# A nanobody against a *Streptomyces* oxidase family protein

An aspartate in a surface loop, with nonpolar side chains to either side, marks the site studied here. The target is a pyridoxamine 5'-phosphate oxidase family protein from *Streptomyces coeruleorubidus*, and the binder is a nanobody. All structures and binding outcomes come from computation, not measurement.

Target sequence: MSPAPVELPAATRVFLTRPHTATFTTLRSDGTPHVTPVRFTFDSTTALARVTTRAAARKARNVAAGGPAARVALCQASGFRWVTLEGRATVTDDPARLAEAVHRYTDRYRAAPPAPLDLVVIEIAVDRLLSLNL

Starting nanobody: EVQLVESGGGLVQPGGSLRLSCVGSGRDVNRMVAGWYRQAPGQEPEFLARIGLFGLTKYADSVKGRFTISRDLAKSTVYLQMDYLKPEDTAVYYCNALAVVAGINAWGQGTQVTVSS

Folding the sequences together gives this model.
């Protein structure tokens, strides 16, 4: 079953397509939060957000350990405007999904992401969007 | 640069077992997706097995249940355990390590496996 595209107001769409960092929240095995700044991309046609990182990174390990139910959040804030994307996450080293993540990153940020040997992508099936002043 | 060296091939009777080893230079192989392929004379290379950075394995249908991929990070080594070998398993077996975004696709020299009476 394919998810339906996410309809975004025009201001929100522009906000999410301009280069910008976001905070990314994952949960450790003891339930405590881990929060770091990341670059991400969001595809409203598939409702999928993407974060590239190292397999060894805490955020990747938190998602891997959380299994299919791992919930995460991305919050992009600029001044008084913000958007939070929430959803379930998986992490993959699949070559085709990595290539897509790199392509989308390059489109948004006008530069390739760092590409360590153990590059992986965290894929977030977004099921909740919160925003203010957009 | 990652260099890979396979070993453990040889002659075995049908129904027998072999364990192939693939030793990587340094620890960089531990940060890469590793796999095994084989090629028989006159045939296209065939994917057999892959092990990812989080330990997730994938197998070709032709070997599922008979072959097992594993890795030992302390030894920078990837293994292929091959059980219930058949004459059609006769081929040169290749180890592969892949970091596609970094542009690294390393192959070993291959090791011959012959299954014959």
């Amino acid at each position: 079953m394919s998810p339906a595209p996410v309809e975004l107001p025009a201001a929100t769409r522009v906000f999410l397509t301009r280069p910008h960092t976001a905070t990314f929240t994952t949960l450790r095995s003891d339930g405590t939060p881990h929060v770091t700044p990341v670059r991400f991309t969001f595809d409203s046609t598939t409702a999928l957000a993407r974060v590239t990182t190292r397999a060894a990174a805490r955020k990747a390990r938190n998602v891997a350990a959380g299994g299919p139910a791992a919930r995460v959040a991305l919050c992009q804030a600029s001044g008084f405007r913000w958007v939070t994307l929430e959803g379930r996450a998986t992490v993959t080293d699949d070559p085709a999904r990595l290539a897509e993540a790199v392509h989308r990153y390059t489109d948004r940020y006008r530069a390739a992401p760092p590409a360590p040997l153990d590059l992986v992508v965290i894929e977030i099936a977004v099921d909740r969007l919160l925003s203010l002043n957009l | 640069e990652v260099q890979l060296v396979e070993s453990g091939g040889g002659l075995v009777q049908p129904g027998g077992s072999l364990r192939l080893s693939c030793v990587g230079s340094g620890r960089d192989v531990n940060r890469m997706v590793a796999g095994w392929y084989r090629q028989a004379p006159g045939q296209e290379p065939e994917f057999l097995a892959r092990i990812g950075l989080f330990g997730l394995t994938k197998y070709a249908d032709s070997v599922k249940g008979r072959f097992t991929i594993s890795r030992d990070l302390a030894k920078s080594t990837v293994y292929l355990q091959m059980d219930y070998l058949k004459p059609e398993d006769t081929a040169v077996y290749y180890c592969n390590a892949l970091a596609v975004v970094a542009g690294i696709n390393a192959w070993g020299q291959g090791t011959q496996v012959t299954v014959s009476s």

Numbering runs sequentially along each chain, without an antibody scheme. The loop aspartate, target Asp93, meets the binder's CDR1 and CDR2. CDR1 also reaches target Leu117 and Asp118, while CDR3 extends to a helix bearing target Pro95, Leu98 and Val102. Each trial makes one change to the parent sequence, the best design up to that point.

## 1. p.Leu53Lys

With p.Leu53Lys, the binder is expected to bind far less tightly. In CDR2, Leu53 rests against target Ala55, Asp93 and Asp118, with a backbone hydrogen bond to Asp93. The lysine variant cannot be placed reliably. A positive charge might seem suited to these aspartates, but nonpolar packing appears to matter more.

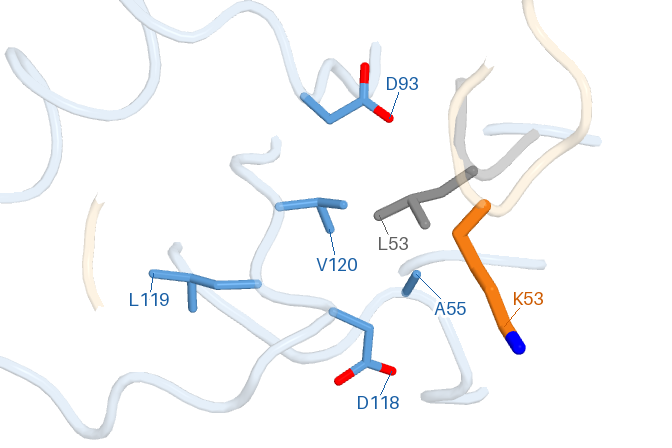
Binder p.Leu53Lys near target Ala55, Asp93 and Asp118, with the old side chain gray, the new one orange and target residues blue. Each close-up shows one of several predicted models, with close polar atoms joined by dashes; the text goes by what most predictions agree on, which may be fewer bonds.

## 2. p.Phe54Leu

Against the parent sequence, p.Phe54Leu likely loses heavily on binding. Phe54 of CDR2 covers a nonpolar patch formed by target Ala55, Ala64, Val91 and Val120. With leucine, no dependable complex emerges. Although also hydrophobic, leucine probably cannot span the surface that a broad, flat ring covers.

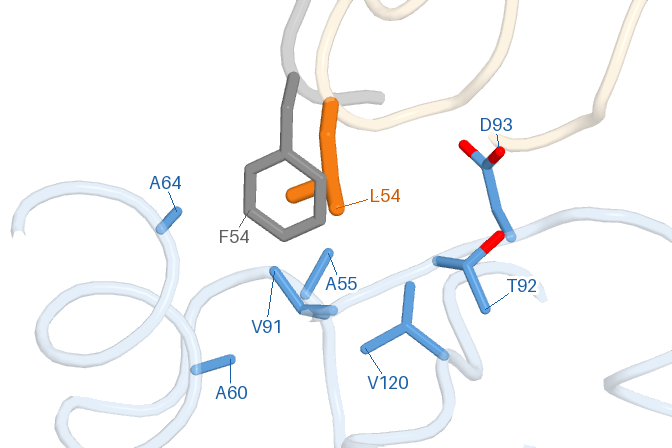
Binder p.Phe54Leu beside target Ala55, Ala64, Val91 and Val120.

## 3. p.Val33Ser

For p.Val33Ser, the model expects binding to fall steeply. Val33 of CDR1 leans on target Asp93, whereas the serine variant's position on the target is uncertain. A hydroxyl could in principle bond to the aspartate, but the loss of nonpolar bulk seems to outweigh that possibility.

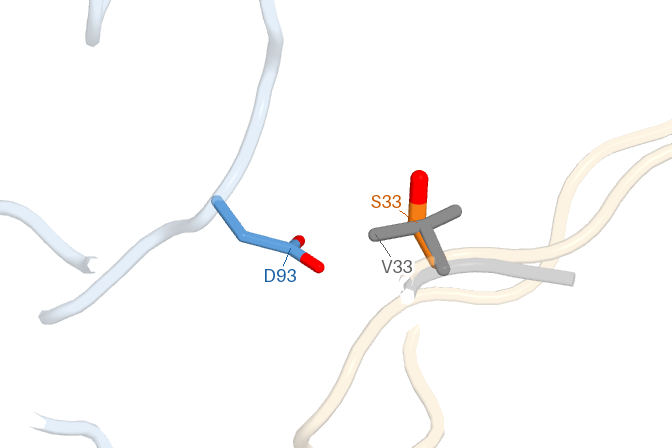
Binder p.Val33Ser next to target Asp93.

## 4. p.Leu53Asp

The p.Leu53Asp variant is predicted to be a much worse binder than the parent sequence. Leucine's contacts with target Ala55, Asp93 and Asp118 give way to an unresolved binding mode. Aspartate removes hydrophobic surface and brings a negative charge toward two others, so repulsion plausibly adds to the cost.

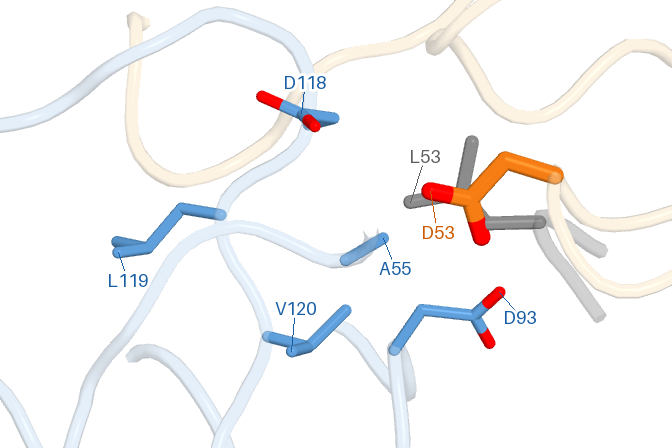
Binder p.Leu53Asp, laid onto the parent's pose, near target Ala55, Asp93 and Asp118.

## 5. p.Val101Ile

Predicted binding goes up with p.Val101Ile. At this CDR3 position, valine and isoleucine both nestle among target Leu98, Val102, Ala115 and Leu119. The extra methylene probably fills this hydrophobic pocket more fully. Elsewhere, binder Arg31 now presses against target Asp118, already its salt-bridge partner. The change enters the parent sequence.

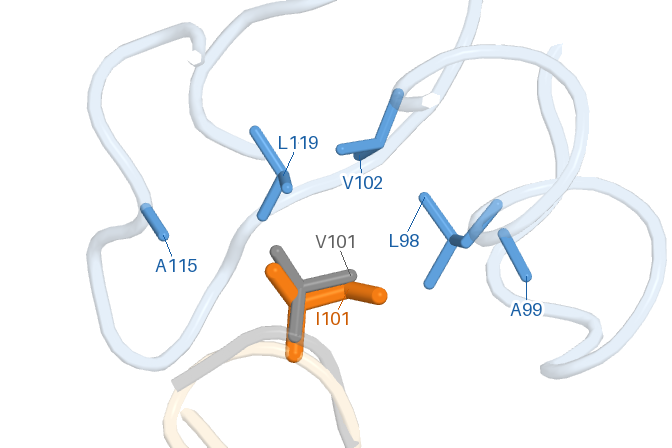
Binder p.Val101Ile among target Leu98, Val102, Ala115 and Leu119.

## 6. p.Ile101Leu

With p.Ile101Leu, much weaker binding is expected. Isoleucine occupies the pocket of target Leu98, Val102, Ala115 and Leu119, but its isomer yields no trustworthy arrangement. Since their sizes match, shape is the likely cause: valine and isoleucine branch at the beta carbon, while leucine branches one carbon farther out. Ile101 stays.

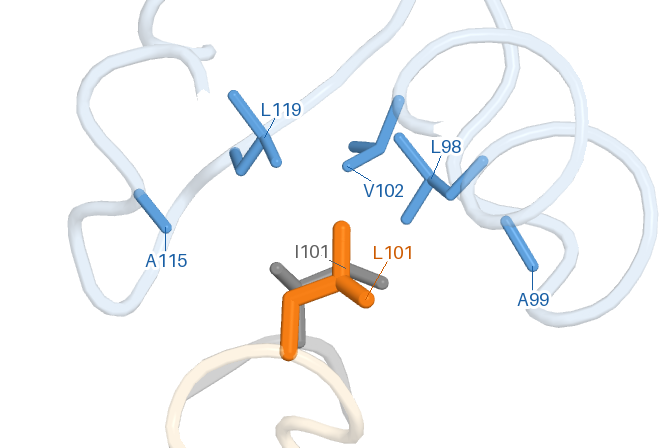
Binder p.Ile101Leu among target Leu98, Val102, Ala115 and Leu119.

## 7. p.Arg31Trp

Compared with the parent sequence, p.Arg31Trp likely loses by a wide margin on binding. Arg31 of CDR1 lies along target Leu117 and holds target Asp118 through both a salt bridge and a hydrogen bond between backbones. The tryptophan variant finds no convincing placement. Its rigid, neutral ring cannot replace the charge pair and may also disturb the backbone pairing.

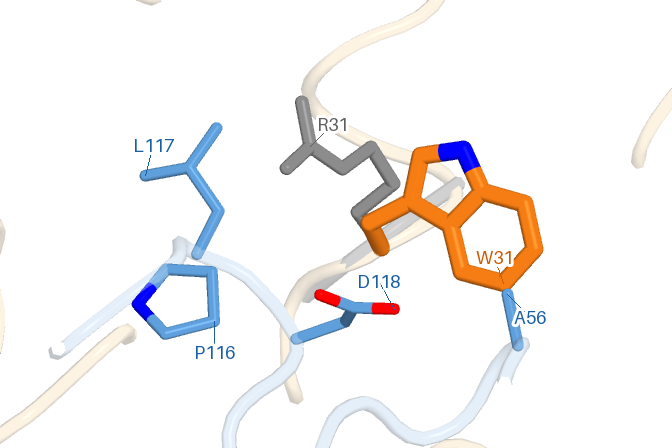
Binder p.Arg31Trp by target Pro116, Leu117 and Asp118.

## 8. p.Ala102Gln

For p.Ala102Gln, binding is predicted to fall. Ala102 of CDR3 only grazes target Ala115 and Leu117. Glutamine reaches farther, hydrogen bonding to the backbone of target Ala115 and Pro116 and lying against Leu117.

Its neighbors shift, however. Binder Ala99 and Ile104 lose target Leu117, and binder Ile101 trades target Ala115 for target Ala99. The new hydrogen bonds apparently do not repay the disturbed packing, and alanine is retained.

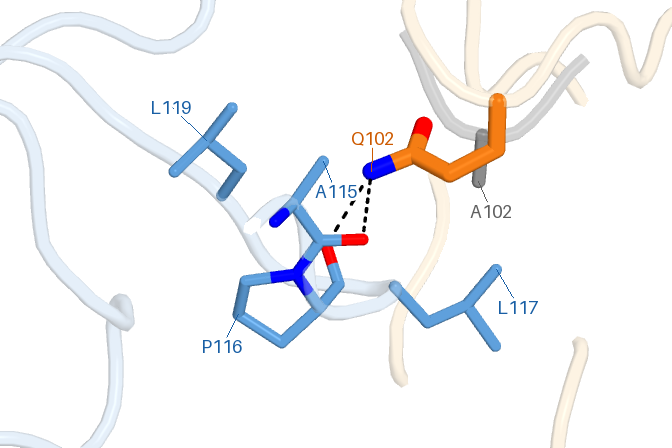
Binder p.Ala102Gln alongside target Ala115, Pro116 and Leu117.

## 9. p.Phe54Leu with Ile101 in place

On the current parent sequence, p.Phe54Leu gives a far worse predicted binder. The ring's contacts with target Ala55, Ala64, Val91 and Val120 are again replaced by an uncertain fit. Better filling of the CDR3 pocket does not seem to compensate for a smaller side chain here.

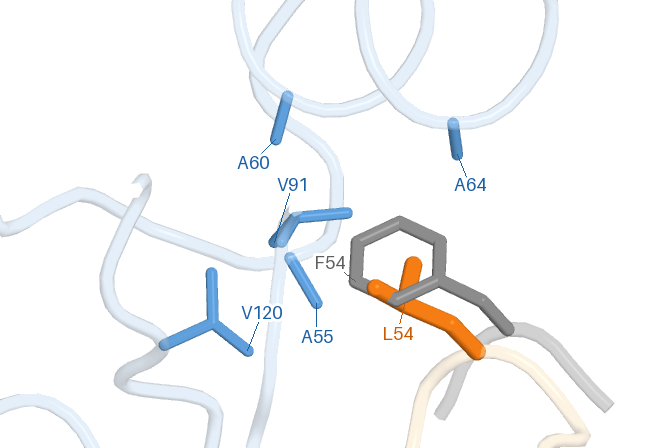
Binder p.Phe54Leu near target Ala55, Ala64, Val91 and Val120.

## 10. p.Leu53Phe

Modelled binding goes up with p.Leu53Phe. Phenylalanine keeps leucine's contacts with target Ala55, Asp93 and Asp118, preserves the backbone hydrogen bond, and also reaches target Val120.

Binder Phe54 gives up Val120 and meets target Arg61, binder Arg50 gains a salt bridge to target Asp94, and binder Ile104 leaves target Leu117. The benefit may come from both the larger ring and this resettling. Phe53 is carried forward.

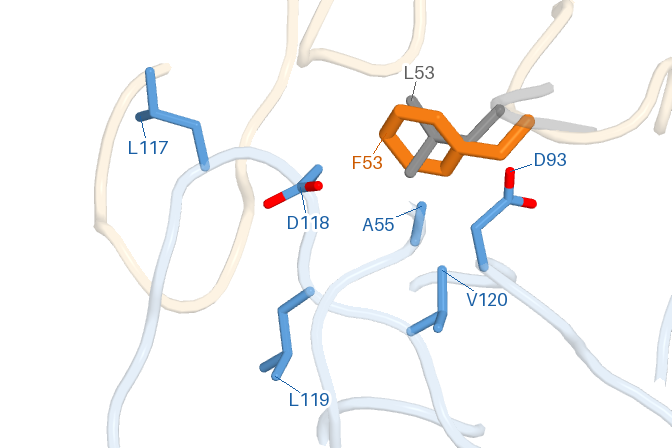
Binder p.Leu53Phe among target Ala55, Asp93, Asp118 and Val120.

## 11. p.Val33Leu

With p.Val33Leu, the binder is expected to bind more tightly. Valine touches only target Asp93, while the longer leucine also reaches the ring of target Pro95. Binder Leu56 comes into contact with Asp93 as well. Together with the serine result, this suggests that the position rewards nonpolar reach. Leu33 joins the parent sequence.

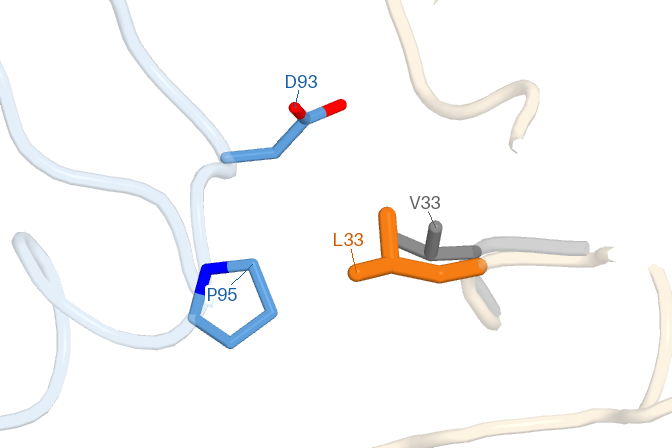
Binder p.Val33Leu beside target Asp93 and Pro95.

## 12. p.Leu98Met

Against the parent sequence, p.Leu98Met likely comes close to a tie on binding. Leucine and methionine at this CDR3 position both merely brush target Pro95. Exchanging hydrophobic side chains probably matters little where so little surface is shared. The binder keeps Leu98.

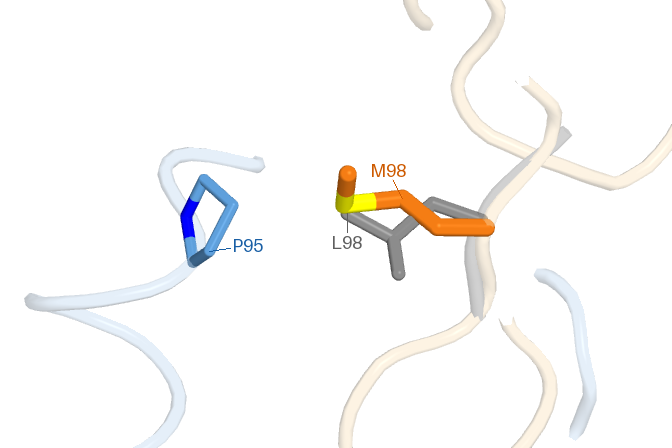
Binder p.Leu98Met near target Pro95.

## 13. p.Phe53Gly

For p.Phe53Gly, the model expects a sharp fall in binding. Glycine retains the backbone hydrogen bond to target Asp93 but loses all the ring's packing against target Ala55, Asp93, Asp118 and Val120. Binder Leu56 also parts from Asp93. The hydrogen bond alone appears insufficient without a side chain to fill the space.

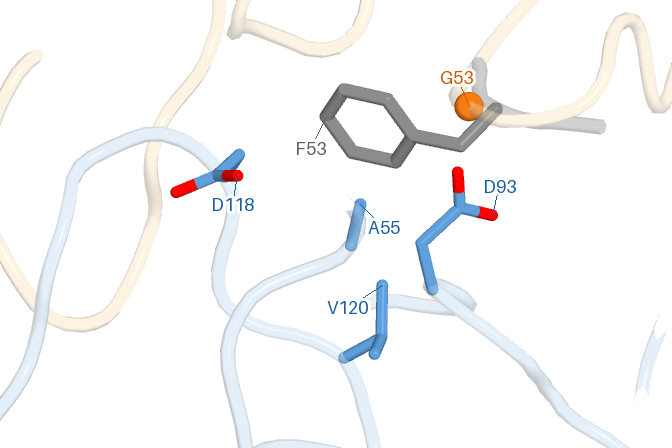
Binder p.Phe53Gly with target Ala55, Asp93, Asp118 and Val120.

## 14. p.Phe53Val

The p.Phe53Val variant is computed to be a much poorer binder than the parent sequence. Of phenylalanine's partners, valine keeps only target Ala55, and the hydrogen bond to target Asp93 disappears. Binder Phe54 regains target Val120, but binder Met32 and Leu56 lose target Leu117 and Asp93, respectively. Valine is hydrophobic but seems too short to bridge this site.

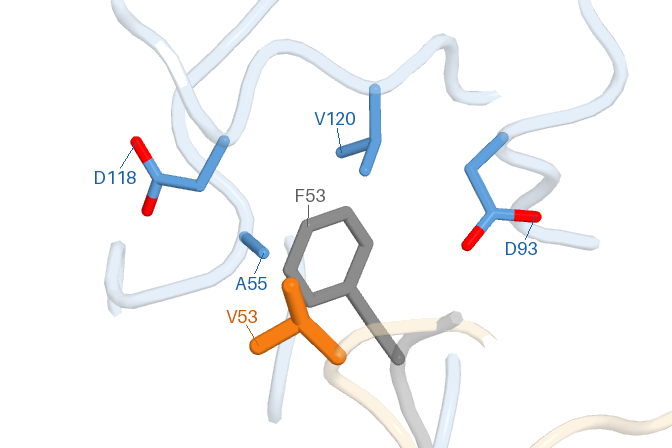
Binder p.Phe53Val with target Ala55, Asp93, Asp118 and Val120.

## 15. p.Phe54Gln

Predicted binding goes down steeply with p.Phe54Gln. In this parent sequence, Phe54 spreads across target Ala55, Ala60, Arg61, Ala64 and Val91. Glutamine exchanges all of that for a hydrogen bond to the backbone of Ala55. As with leucine, the likely problem is lost coverage, here compounded by a polar amide on a largely nonpolar surface.

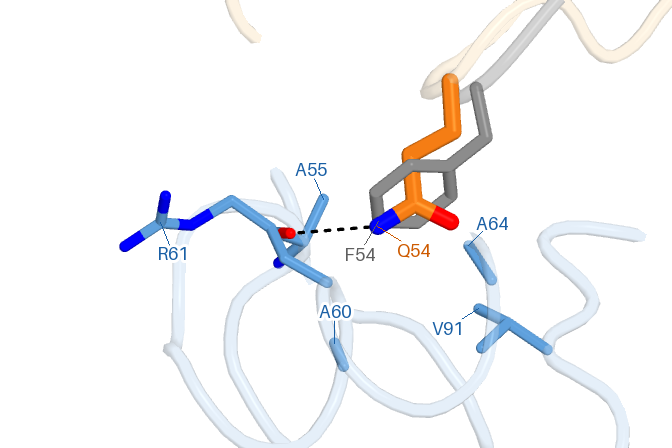
Binder p.Phe54Gln near target Ala55, Ala60, Arg61, Ala64 and Val91.

## 16. p.Arg50Val

With p.Arg50Val, the binder is expected to bind far more weakly. Arg50 of CDR2 forms a salt bridge with target Asp94 and rests on target Pro95. The valine variant has no well-defined seat on the target, probably because it lacks both the charge and the length for these contacts. Arginine remains.

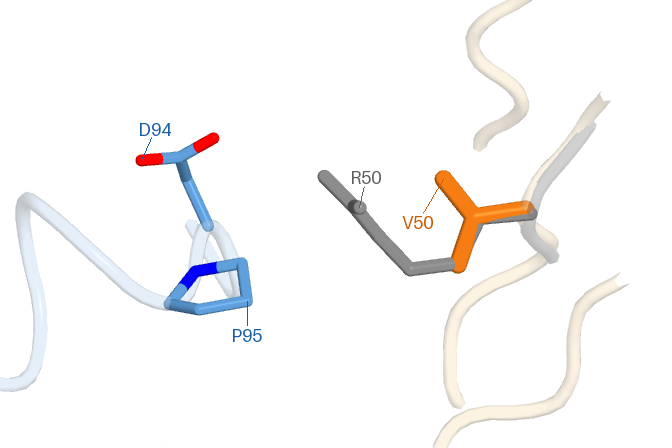
Binder p.Arg50Val, laid onto the parent's pose, near target Asp94 and Pro95.

## The resulting design

The best design combines p.Val101Ile, p.Leu53Phe and p.Val33Leu. It is predicted to bind far better than the starting nanobody, and its interface is modelled with confidence.

Final nanobody: EVQLVESGGGLVQPGGSLRLSCVGSGRDVNRMLAGWYRQAPGQEPEFLARIGFFGLTKYADSVKGRFTISRDLAKSTVYLQMDYLKPEDTAVYYCNALAVIAGINAWGQGTQVTVSS

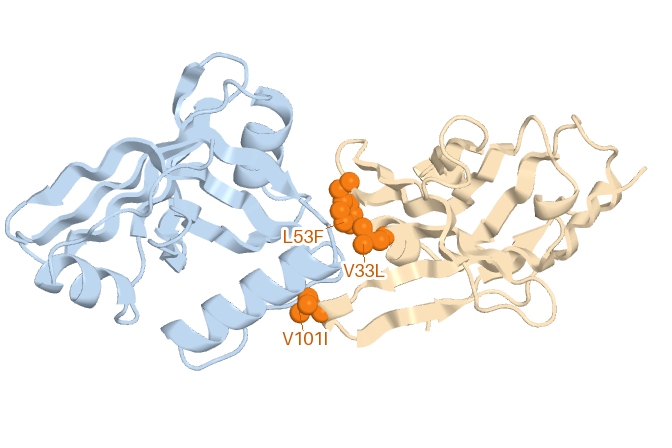
The whole final complex, with the target pale blue, the binder pale orange and the side chains that differ from the start as orange spheres.

## What this target asks of a binder

The predictions favor large nonpolar side chains, closely matched in shape to the target. Phenylalanine is preferred at binder position 53, spanning target Ala55, Asp93, Asp118 and Val120, and at position 54, covering the patch around target Ala64 and Val91. Binder position 33 does best with leucine, which reaches target Pro95. Position 101 favors a beta-branched residue, isoleucine over valine, in the pocket lined by target Leu98, Val102, Ala115 and Leu119.

They also favor keeping binder Arg31 paired with target Asp118, despite the like charge of nearby target Arg54, and binder Arg50 paired with target Asp94. Binder position 98 accepts leucine or methionine about equally.

The changes to avoid, on these predictions, are charged or small residues at binder position 53, leucine or glutamine at 54, serine at 33 and leucine at 101. Glutamine at binder position 102 is also disfavored, as its hydrogen bonds seem not to be worth the packing they displace.